User: The target is a LysR family transcriptional regulator from Pseudomonadota, possibly just one domain of it.

Target sequence: MDSLKGMAIFATVVDKGSMAAAAQSLGMTPSAVSQQIRKLESRAQVTLLHRTTRRLTLTEAGEAFYRSCAQMLAIAEEAERRLGEWRDAPVGELRLAAPVGFSGTLITQALKPLLENHRQLRLQLFFQDERIDLVAERIDLAIRVGNLSDSSLVARHLGDWS

Starting antibody Fv (heavy chain H: and light chain L:, each numbered sequentially, with target residues unprefixed): VH: QVQLPESGPRLVKPSETLSLTCSVSGESIDSANYAWTWIRQHPGKGLEWIGNIRVLGKTSYSPSLKTRLTISIDTSKNQFYLRLNSATAADTAVYYCARRTAFRAGNPDDDPGLDVWGQGTTVTVSS VL: DIVMTQSPLSLPVTPGEPASISCRSSQSLLDDDGNTYLDWYLQKPGQSPQLLIYLVSNRASGVPDRFSGSGSGTYFTLKISRVEAEDVGVYYCMQDDLFLSTFGQGTKVEIK

Co-folded model of the target and the binder:
């Protein structure tokens, strides 16, 4: 766990381009930031940053390690974002809209694992034409057929209709 | 010796996308230590900073161009790119690529500004 | 956004005489670490810009010592102690920020 904190600090220094800017972003002092990076270097027995009186550049090892640190941060941020989606969604009810004529059996079979893994989650299906008001009906997810115009909604392609 | 030749179409029609390539030679573009920069100069006018791209595709853009601007990188070709959507006559300029360090260390050895420039390529946006 | 304002915009010079160009920023360029990222560039006729001065006062490699930079806060100066014919071109100051850099309008230096 201590190494994860150090990795995040190191990635922030590279992203911000200075220890002072990273420290400000993290609510730390510049000396605390430097100490965390030295701790990483000492533990790994590897130099990550070239340091002289005013110099700050990455070593070859530092460049490789940064890529790993950046990937770690991206995964952690994605995980936190997904937790927020669960907290903001109705825990007791998932409201799904689909076009008239779309198979309700197909939808319930596809969602069966989700409902079995989350027994307190209930599914409500609305089979309506394209005019359902997603906000007014509190629809959490809509299945649509056709091309989507620009909107603030997030969409994912599920398949082609032939 | 590091060189940064720019290339791309010399004429772009209004509403089309302006696309340019900077080919880096003499060093690897795949480094966390540098920022790869686009700058332009309108006819008879001064220099305008457009933006840059850094390691892992991190970008910084001029606020005035941000909504139309994409800078991207291909480390396998040692190239970085400029795309400017919805071109207008106001985008007619000489376009330069340039290099600087990706750090602000306050050190003469690390912060030499935009120390390497391409030769520039002229792009005209007209019908 | 930081606005960089140069003065004069046109500077006719006589070879052998000194020249001075000023650059003013709309806000202080002094950062939290006590550093100031202010560069000067020269674009000679028909050429790409080239770095002259960085970090206010440091000459780039190969730049003659007749060029000097100074200043702090919001006011900066480039001086040429003895102008030579090869010094003609357009001089730009730039606040050199990795995330958003801004050029001055340029000062055209030409022989009288």
């Amino acid at each position: 766990m201590d190494s994860l904190k150090g990795m995040a600090i190191f990635a922030t220094v590279v992203d911000k381009g200075s220890m002072a800017a990273a420290a400000q972003s993290l609510g730390m002092t510049p000396s605390a930031v430097s100490q965390q990076i030295r701790k990483l270097e000492s533990r790994a027995q590897v130099t990550l940053l070239h340091r002289t009186t005013r110099r700050l550049t990455l070593t070859e090892a530092g460049e490789a390690f940064y890529r790993s640190c950046a990937q770690m941060l991206a995964i952690a941020e994605e995980a936190e974002r997904r937790l927020g989606e669960w907290r903001d969604a109705p825990v007791g009810e998932l409201r799904l809209a689909a076009p008239v004529g779309f198979s309700g059996t197909l939808i319930t079979q596809a969602l069966k694992p989700l409902l079995e893994n989350h027994r307190q989650l209930r599914l409500q299906l609305f089979f309506q034409d394209e005019r359902i008001d997603l906000v007014a009906e509190r629809i959490d997810l809509a299945i649509r057929v056709g091309n989507l115009s620009d909107s603030s909604l997030v969409a994912r392609h599920l398949g082609d209709w032939s | 010796q590091v060189q940064l030749p720019e290339s791309g179409p010399r004429l772009v029609k209004p509403s089309e996308t302006l696309s340019l390539t900077c080919s880096v030679s003499g060093e690897s573009i795949d480094s966390a230590n540098y920022a790869w920069t686009w700058i332009r100069q309108h006819p008879g006018k001064g220099l305008e900073w457009i933006g840059n791209i850094r390691v892992l595709g991190k970008t910084s853009y001029s606020p005035s161009l941000k909504t139309r601007l994409t800078i991207s990188i291909d480390t396998s070709k040692n190239q970085f790119y400029l795309r400017l959507n919805s071109a207008t006559a106001a985008d007619t300029a000489v376009y330069y690529c340039a290099r600087r360090t990706a750090f602000r260390a306050g050190n003469p050895d690390d912060d030499p500004g935009l120390d390497v420039w391409g030769q520039g390529t002229t792009v005209t946006v007209s019908s | 956004d930081i606005v960089m304002t140069q003065s004069p915009l046109s500077l006719p010079v006589t070879p052998g005489e000194p020249a001075s160009i000023s650059c003013r920023s709309s806000q202080s360029l002094l950062d939290d670490d006590g550093n100031t990222y202010l560069d000067w560039y020269l674009q000679k006729p028909g050429q790409s810009p080239q770095l002259l001065i960085y970090l206010v006062s440091n000459r780039a490699s190969g730049v003659p010592d007749r060029f000097s930079g100074s200043g702090s806060g919001t006011y900066f100066t480039l001086k040429i102690s003895r102008v030579e014919a090869e010094d003609v071109g357009v001089y730009y100051c730039m606040q050199d920020d990795l995330f958003l850099s801004t050029f001055g309008q340029g000062t055209k230096v030409e022989i009288k």

Expert: Nothing here is measured, as every structure and outcome is a computed prediction.

User: For the first trial, does H:Ser31→Ile + H:Asn33→Ser reduce how well the binder holds the target?

Expert: Yes, the predicted hold is reduced. In the starting design, both CDR-H1 residues hydrogen-bond to Glu63 on a target helix, and H:Asn33 also rests against Leu58 and bonds to its backbone. The variant has no reliably placed complex. Isoleucine has no hydroxyl and serine may be too short to replace asparagine, so either change could be responsible.

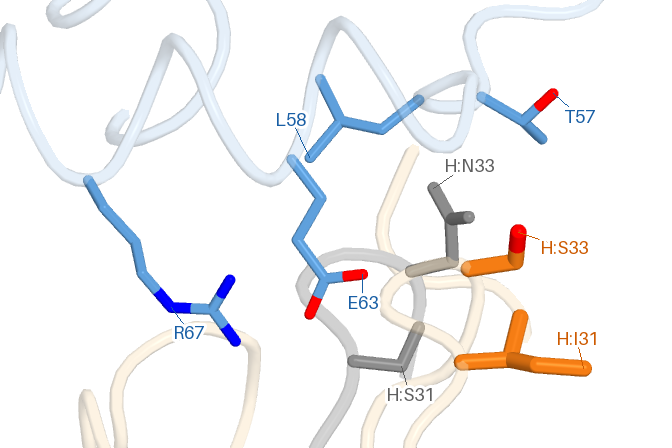
H:Ser31→Ile + H:Asn33→Ser near Leu58 and Glu63, with old side chains gray, new ones orange and target residues blue. These views use one predicted model apiece and draw its polar contacts as dashes; the text follows the consensus of the predictions, so the two can differ.

User: Quick check on H:Phe103→Ile: gain, loss, or wash?

Expert: A predicted gain. The CDR-H3 phenylalanine lies against Gly17, Leu56 and Thr57. Isoleucine keeps Gly17 and Leu56 but trades Thr57 for Val14. The binder shifts, bringing H:Asp109 against Thr53 and H:Asp110 against Arg54. A compact, branched hydrophobe may seat the loop better than a flat ring. This variant becomes the parent sequence.

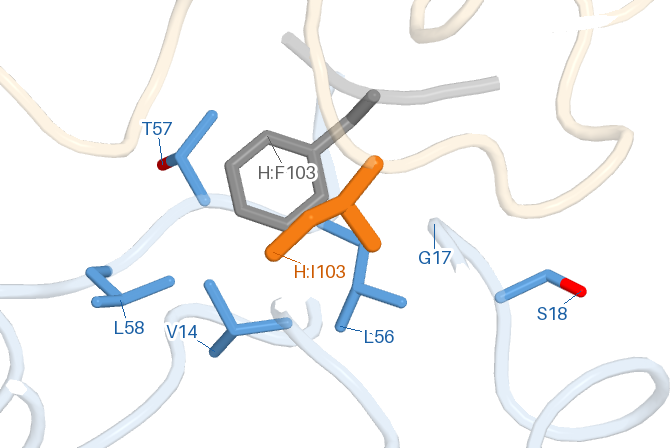
H:Phe103→Ile among Val14, Gly17, Leu56 and Thr57.

User: What does H:Asp30→Thr + H:Asn107→Tyr do to binding?

Expert: It weakens predicted binding. In the parent sequence, H:Asp30 forms a salt bridge with Arg67, and H:Asn107 hydrogen-bonds to the Thr53 backbone. The variant's placement is uncertain. Threonine lacks the charge for that bridge and tyrosine may crowd the target loop, but their effects cannot be separated.

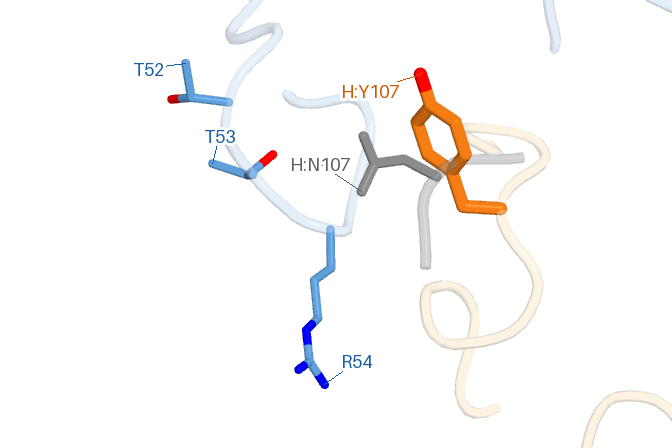
H:Asn107→Tyr beside Thr52, Thr53 and Arg54.

User: Is H:Arg104→Gly + H:Asp110→Thr predicted to improve on the parent sequence?

Expert: No, it is a large predicted step backward. H:Arg104 makes a backbone-to-backbone hydrogen bond with Gly17, while H:Asp110 lies along Arg54 and Arg55 and bonds to their backbone. No dependable binding arrangement emerges for the variant. Glycine could still make the backbone bond, but its flexibility may loosen CDR-H3. Threonine's branching might also fit poorly.

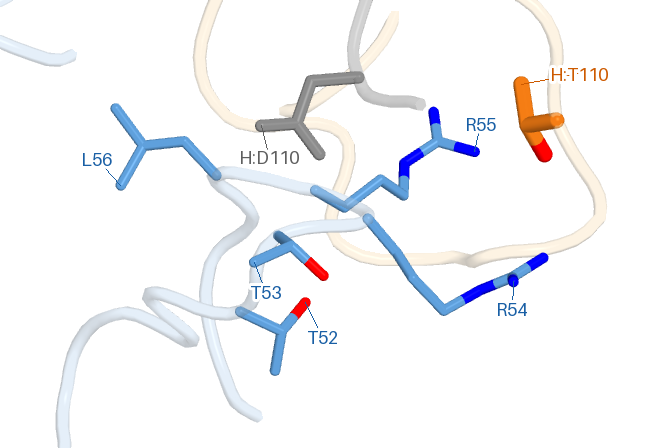
H:Asp110→Thr near Arg54 and Arg55, with the variant laid onto the earlier design's pose.

User: Does H:Asp110→Ser + L:Leu98→Tyr loosen the binder's hold?

Expert: Yes, the modelled hold is looser. The changes affect the aspartate next to Arg54 and Arg55 and a CDR-L3 leucine resting on Lys16. The new complex is too uncertain to read contacts from. Tyrosine may be too bulky beside Lys16, and this pair cannot show whether serine itself does harm.

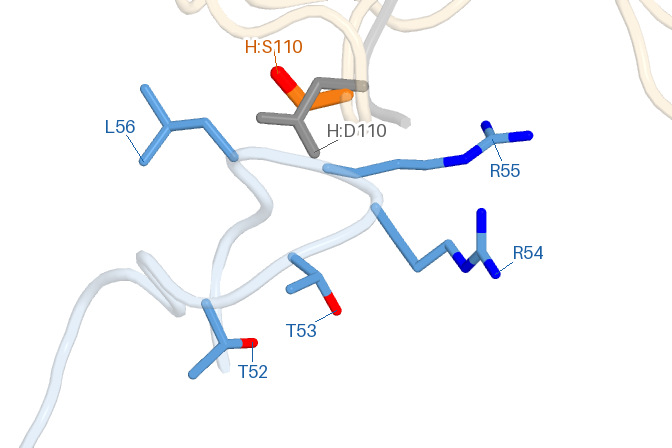
H:Asp110→Ser beside Thr53, Arg54 and Arg55.

User: H:Ala32→Asn + H:Val55→Asp: gain, loss, or wash?

Expert: A large predicted loss. H:Ala32 in CDR-H1 and H:Val55 in CDR-H2 both sit against Tyr66, and the alanine's backbone bonds to Glu63. The variant finds no convincing position. Polar groups probably suit this aromatic surface poorly, and burying aspartate's charge would be costly, though neither change is tested alone.

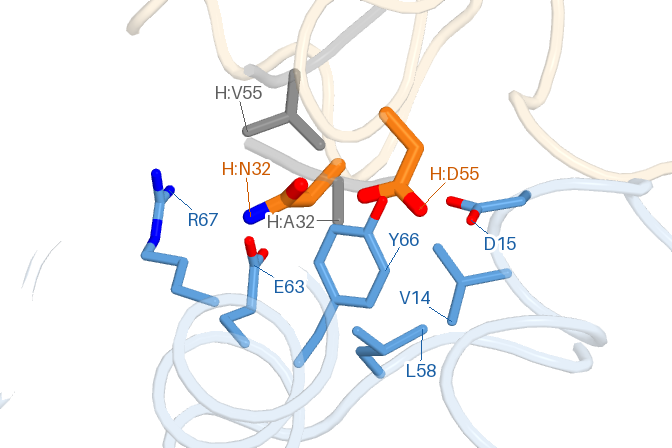
H:Ala32→Asn + H:Val55→Asp near Glu63 and Tyr66, with the variant laid onto the earlier design's pose.

User: How does H:Ser31→Asn + L:Phe99→Tyr affect binding?

Expert: Binding is predicted to weaken. H:Ser31 hydrogen-bonds to Glu63 and L:Phe99 leans on Lys16 in the parent sequence, whereas the variant cannot be placed with confidence. Asparagine may misalign the bond, or tyrosine's hydroxyl may lack room. The contacts do not settle which.

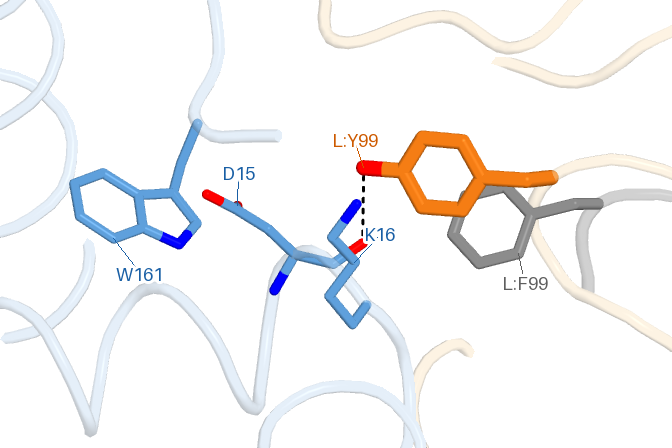
L:Phe99→Tyr near Asp15, Lys16 and Trp161.

User: Is H:Asn33→Asp expected to beat the parent sequence?

Expert: No, it is predicted to be far worse. H:Asn33 nestles against Thr57 and Leu58, hydrogen-bonding to the Leu58 backbone and to Glu63. With aspartate, no trustworthy complex forms. The shapes are nearly identical, which points to chemistry: aspartate lacks the amide's hydrogen-bond donor and puts a negative charge beside Glu63.

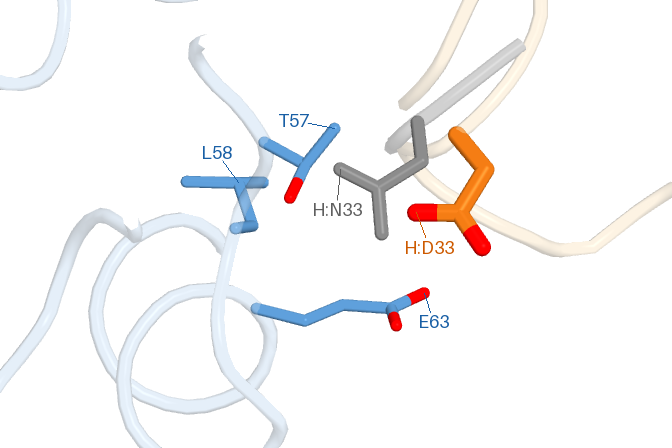
H:Asn33→Asp beside Thr57, Leu58 and Glu63.

User: Does H:Leu56→Gln reduce the hold on the target?

Expert: Yes, the predicted hold drops sharply. This CDR-H2 leucine covers part of Tyr66, and with glutamine the binder's position becomes unclear. Leucine's shape and nonpolar surface probably fit the ring in a way that a flexible, polar side chain does not.

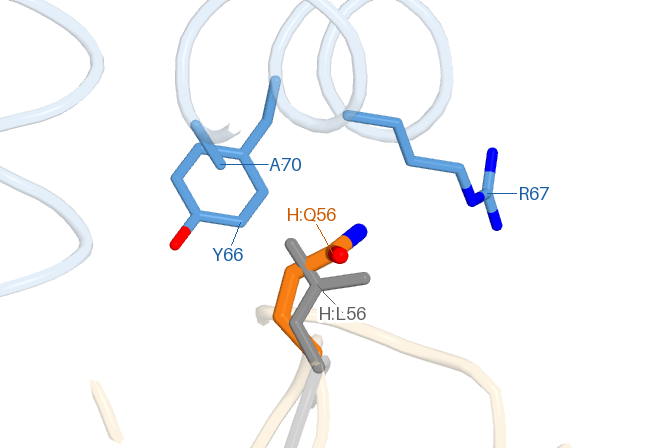
H:Leu56→Gln near Tyr66, Arg67 and Ala70.

User: Gain, loss, or wash for H:Asn33→Leu + H:Leu56→Ile?

Expert: A heavy predicted loss, with no reliable complex. Leucine cannot make H:Asn33's hydrogen bonds to Leu58 and Glu63, which fits the poor results with serine and aspartate there. Isoleucine stays nonpolar but branches differently against Tyr66, and its own effect is unknown.

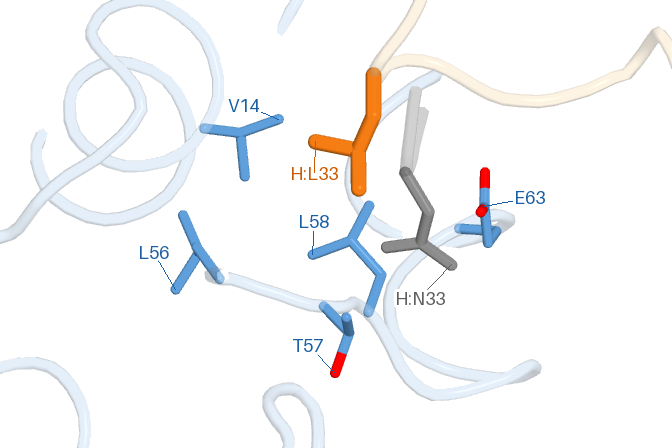
H:Asn33→Leu near Thr57, Leu58 and Glu63.

User: What does H:Gly106→Glu + H:Asp110→Ser do to binding?

Expert: It strengthens predicted binding. H:Gly106 has no consistent contact, whereas glutamate reaches Met19, hydrogen-bonds to Ser34 and forms a salt bridge with Arg51. H:Ser110 touches Arg54 but gives up aspartate's hydrogen bonds and its Arg55 contact. H:Ala105 moves from Leu56 to Arg55, and H:Ile103 leaves Gly17.

Glutamate's added reach is a plausible benefit, although it is not isolated. Serine at H:110 is evidently tolerated in this pairing, unlike with L:Leu98→Tyr. Both changes enter the parent sequence.

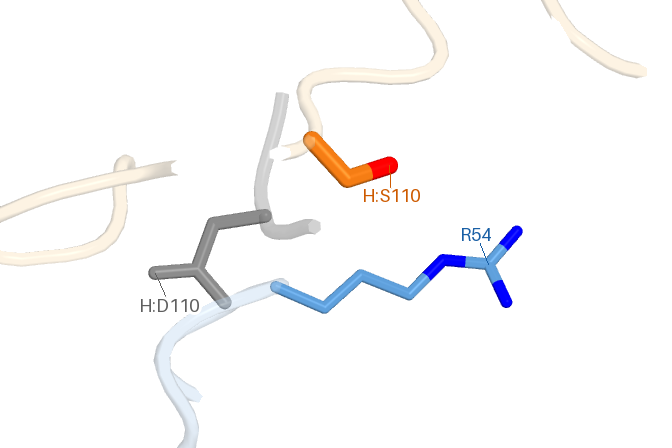
H:Asp110→Ser beside Arg54, with the old binder laid onto the new pose.

User: Is the H:Ala32→Tyr variant a predicted improvement?

Expert: No, it is a major step backward in the prediction. Alanine fits against Tyr66 while its backbone bonds to Glu63, and the tyrosine variant has no well-defined placement. Together with the asparagine trial, this suggests that the site has little room for a larger side chain.

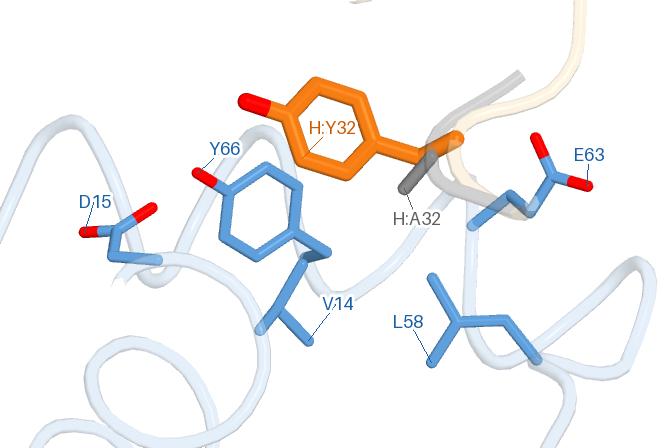
H:Ala32→Tyr near Leu58, Glu63 and Tyr66.

User: Does H:Asp109→Ser weaken the binder's grip?

Expert: No, the predicted grip is about the same. Aspartate contacts Thr53 and hydrogen-bonds to it, including backbone to backbone, while serine only grazes Arg54. Meanwhile, H:Asp115 gains a salt bridge with Arg55, which may offset the loss. The parent sequence keeps H:Asp109.

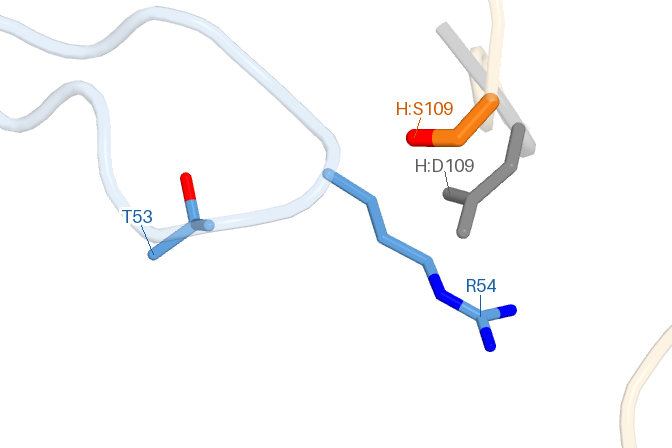
H:Asp109→Ser beside Thr53 and Arg54.

User: Quick check on H:Ser31→Thr + H:Asn107→Ser: gain, loss, or wash?

Expert: A large predicted gain. Threonine preserves serine's hydrogen bond to Glu63. H:Asn107 by now only brushes Thr53, whereas serine sits against it and bonds to its backbone. H:Ile103 regains Gly17, H:Ala105 meets Arg54 and H:Glu106 meets Ser18.

H:Glu106 also loses its links to Ser34 and Arg51, so those appear dispensable, and H:Ser110 leaves Arg54. A smaller residue at H:107 may let the loop settle closer, but neither change can take sole credit. Both are carried forward.

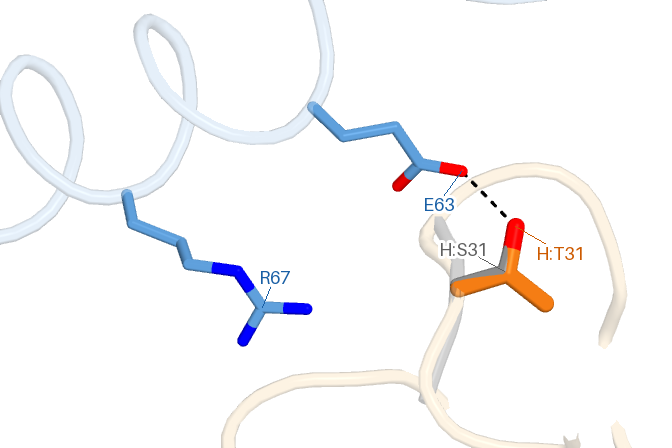
H:Ser31→Thr beside Glu63 and Arg67.

User: What happens to binding with H:Asp111→Tyr + L:Asp31→Ser?

Expert: Predicted binding weakens greatly. In the parent sequence, H:Asp111 lies against Arg54 and Arg55 and forms salt bridges with both. Tyrosine retains only the backbone bond to Arg54. H:Ala105 trades Arg54 for Leu56, and H:Glu106 loses its Ser18 contact and its bond to the Met19 backbone. Neither residue at L:31 in CDR-L1 contacts the target steadily, so the missing charge at H:111 is the likelier cause.

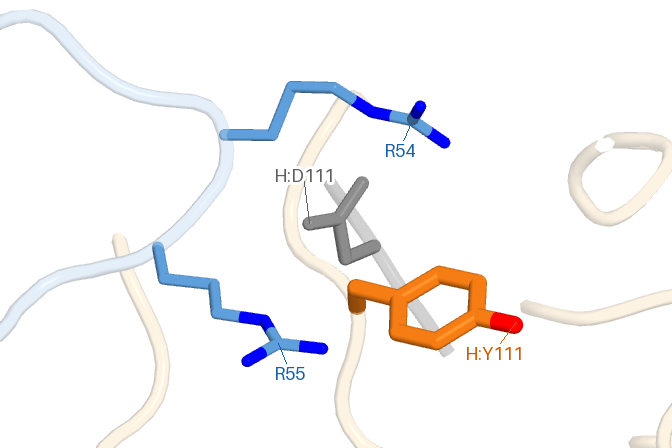
H:Asp111→Tyr beside Arg54 and Arg55.

User: Is H:Ile103→Phe + H:Asp115→Glu predicted to improve on the parent sequence?

Expert: No, the prediction is much worse. Phenylalanine keeps isoleucine's contacts with Val14, Gly17 and Leu56 and adds Leu58, but glutamate loses H:Asp115's salt bridge with Arg55. H:Ala105 also leaves Arg54 and Arg55.

New contacts from H:Thr101 to Arg55 and H:Ser110 to Arg54 do not compensate, nor does H:Arg99 moving away from the like-charged Arg55. The result agrees with the earlier preference for isoleucine, though the longer acid may share the blame.

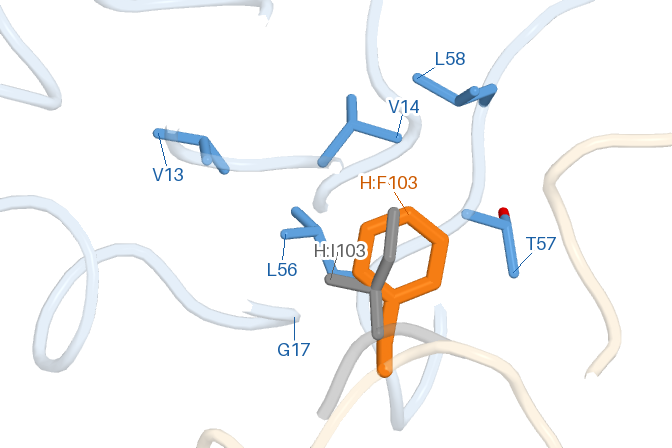
H:Ile103→Phe among Val14, Gly17, Leu56 and Leu58, with the old binder laid onto the new pose.

User: Does H:Ala105→Leu + H:Ser110→Asp reduce the hold?

Expert: Yes, the computed hold is greatly reduced. Alanine sits against Arg54 and Arg55, while leucine lies against Leu49, Arg51 and Thr57. Aspartate touches Thr53 and Arg54 but lacks serine's backbone bond to Thr53. H:Ile103 slips from Gly17 and Leu56 toward Leu58, and H:Glu106 swaps Ser18 for Ser34. Since earlier parent sequences accommodate H:Asp110, leucine's bulk may be what displaces the loop, though that is not isolated.

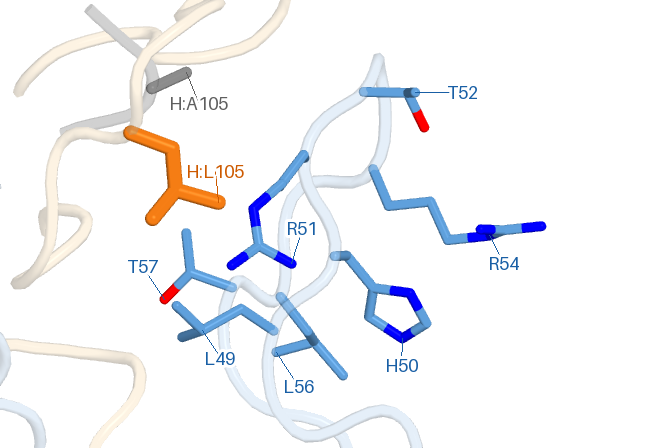
H:Ala105→Leu near Leu49, Arg51, Arg54 and Thr57.

User: Which design is best overall?

Expert: The one carrying H:Ser31→Thr + H:Phe103→Ile + H:Gly106→Glu + H:Asn107→Ser + H:Asp110→Ser. It is predicted to bind far better than the start, with a confidently modelled interface.

Its sequence: VH: QVQLPESGPRLVKPSETLSLTCSVSGESIDTANYAWTWIRQHPGKGLEWIGNIRVLGKTSYSPSLKTRLTISIDTSKNQFYLRLNSATAADTAVYYCARRTAIRAESPDSDPGLDVWGQGTTVTVSS VL: DIVMTQSPLSLPVTPGEPASISCRSSQSLLDDDGNTYLDWYLQKPGQSPQLLIYLVSNRASGVPDRFSGSGSGTYFTLKISRVEAEDVGVYYCMQDDLFLSTFGQGTKVEIK

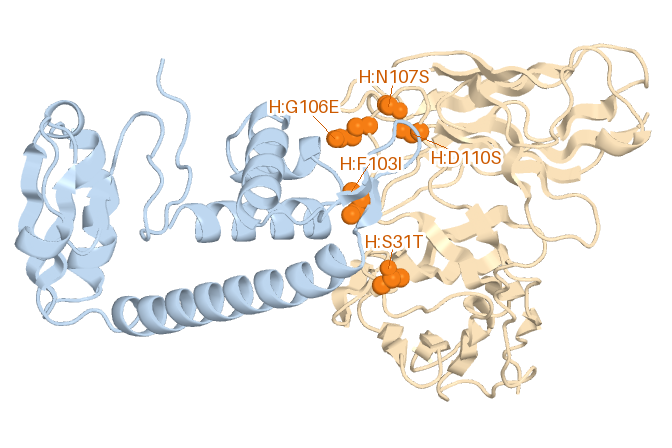
The whole final complex, with the target pale blue, the binder pale orange and side chains that differ from the start as orange spheres.

User: What does this target want from a binder?

Expert: Around Glu63, the predictions favor a small hydroxyl side chain at H:31, alanine at H:32 and asparagine at H:33, whose amide also bonds to the Leu58 backbone. Tyr66 favors nonpolar cover from H:Val55 and H:Leu56. At the edges, H:Asp30 pairs with Arg67, H:Lys58 pairs with Asp15, and L:Phe99 rests on Lys16.

In CDR-H3, they favor isoleucine at H:103 against Val14, Gly17 and Leu56, with the H:Arg104 backbone bonded to Gly17 and H:Glu106 bonded to the backbone of Met19 and Ala20. Small residues at H:105, H:107 and H:110 follow the Thr53 to Arg55 loop. H:Asp111 meets the positive charges of Arg54 and Arg55, and H:Asp115 adds to the pairing with Arg55.

The predictions most directly disfavor bulk at H:32, a negative charge at H:33, glutamine at H:56 and phenylalanine at H:103. With less certainty, because the changes come in pairs, they also argue against enlarging H:105 or H:107, putting polar groups against Tyr66 at H:55, and replacing the aspartates at H:111 and H:115.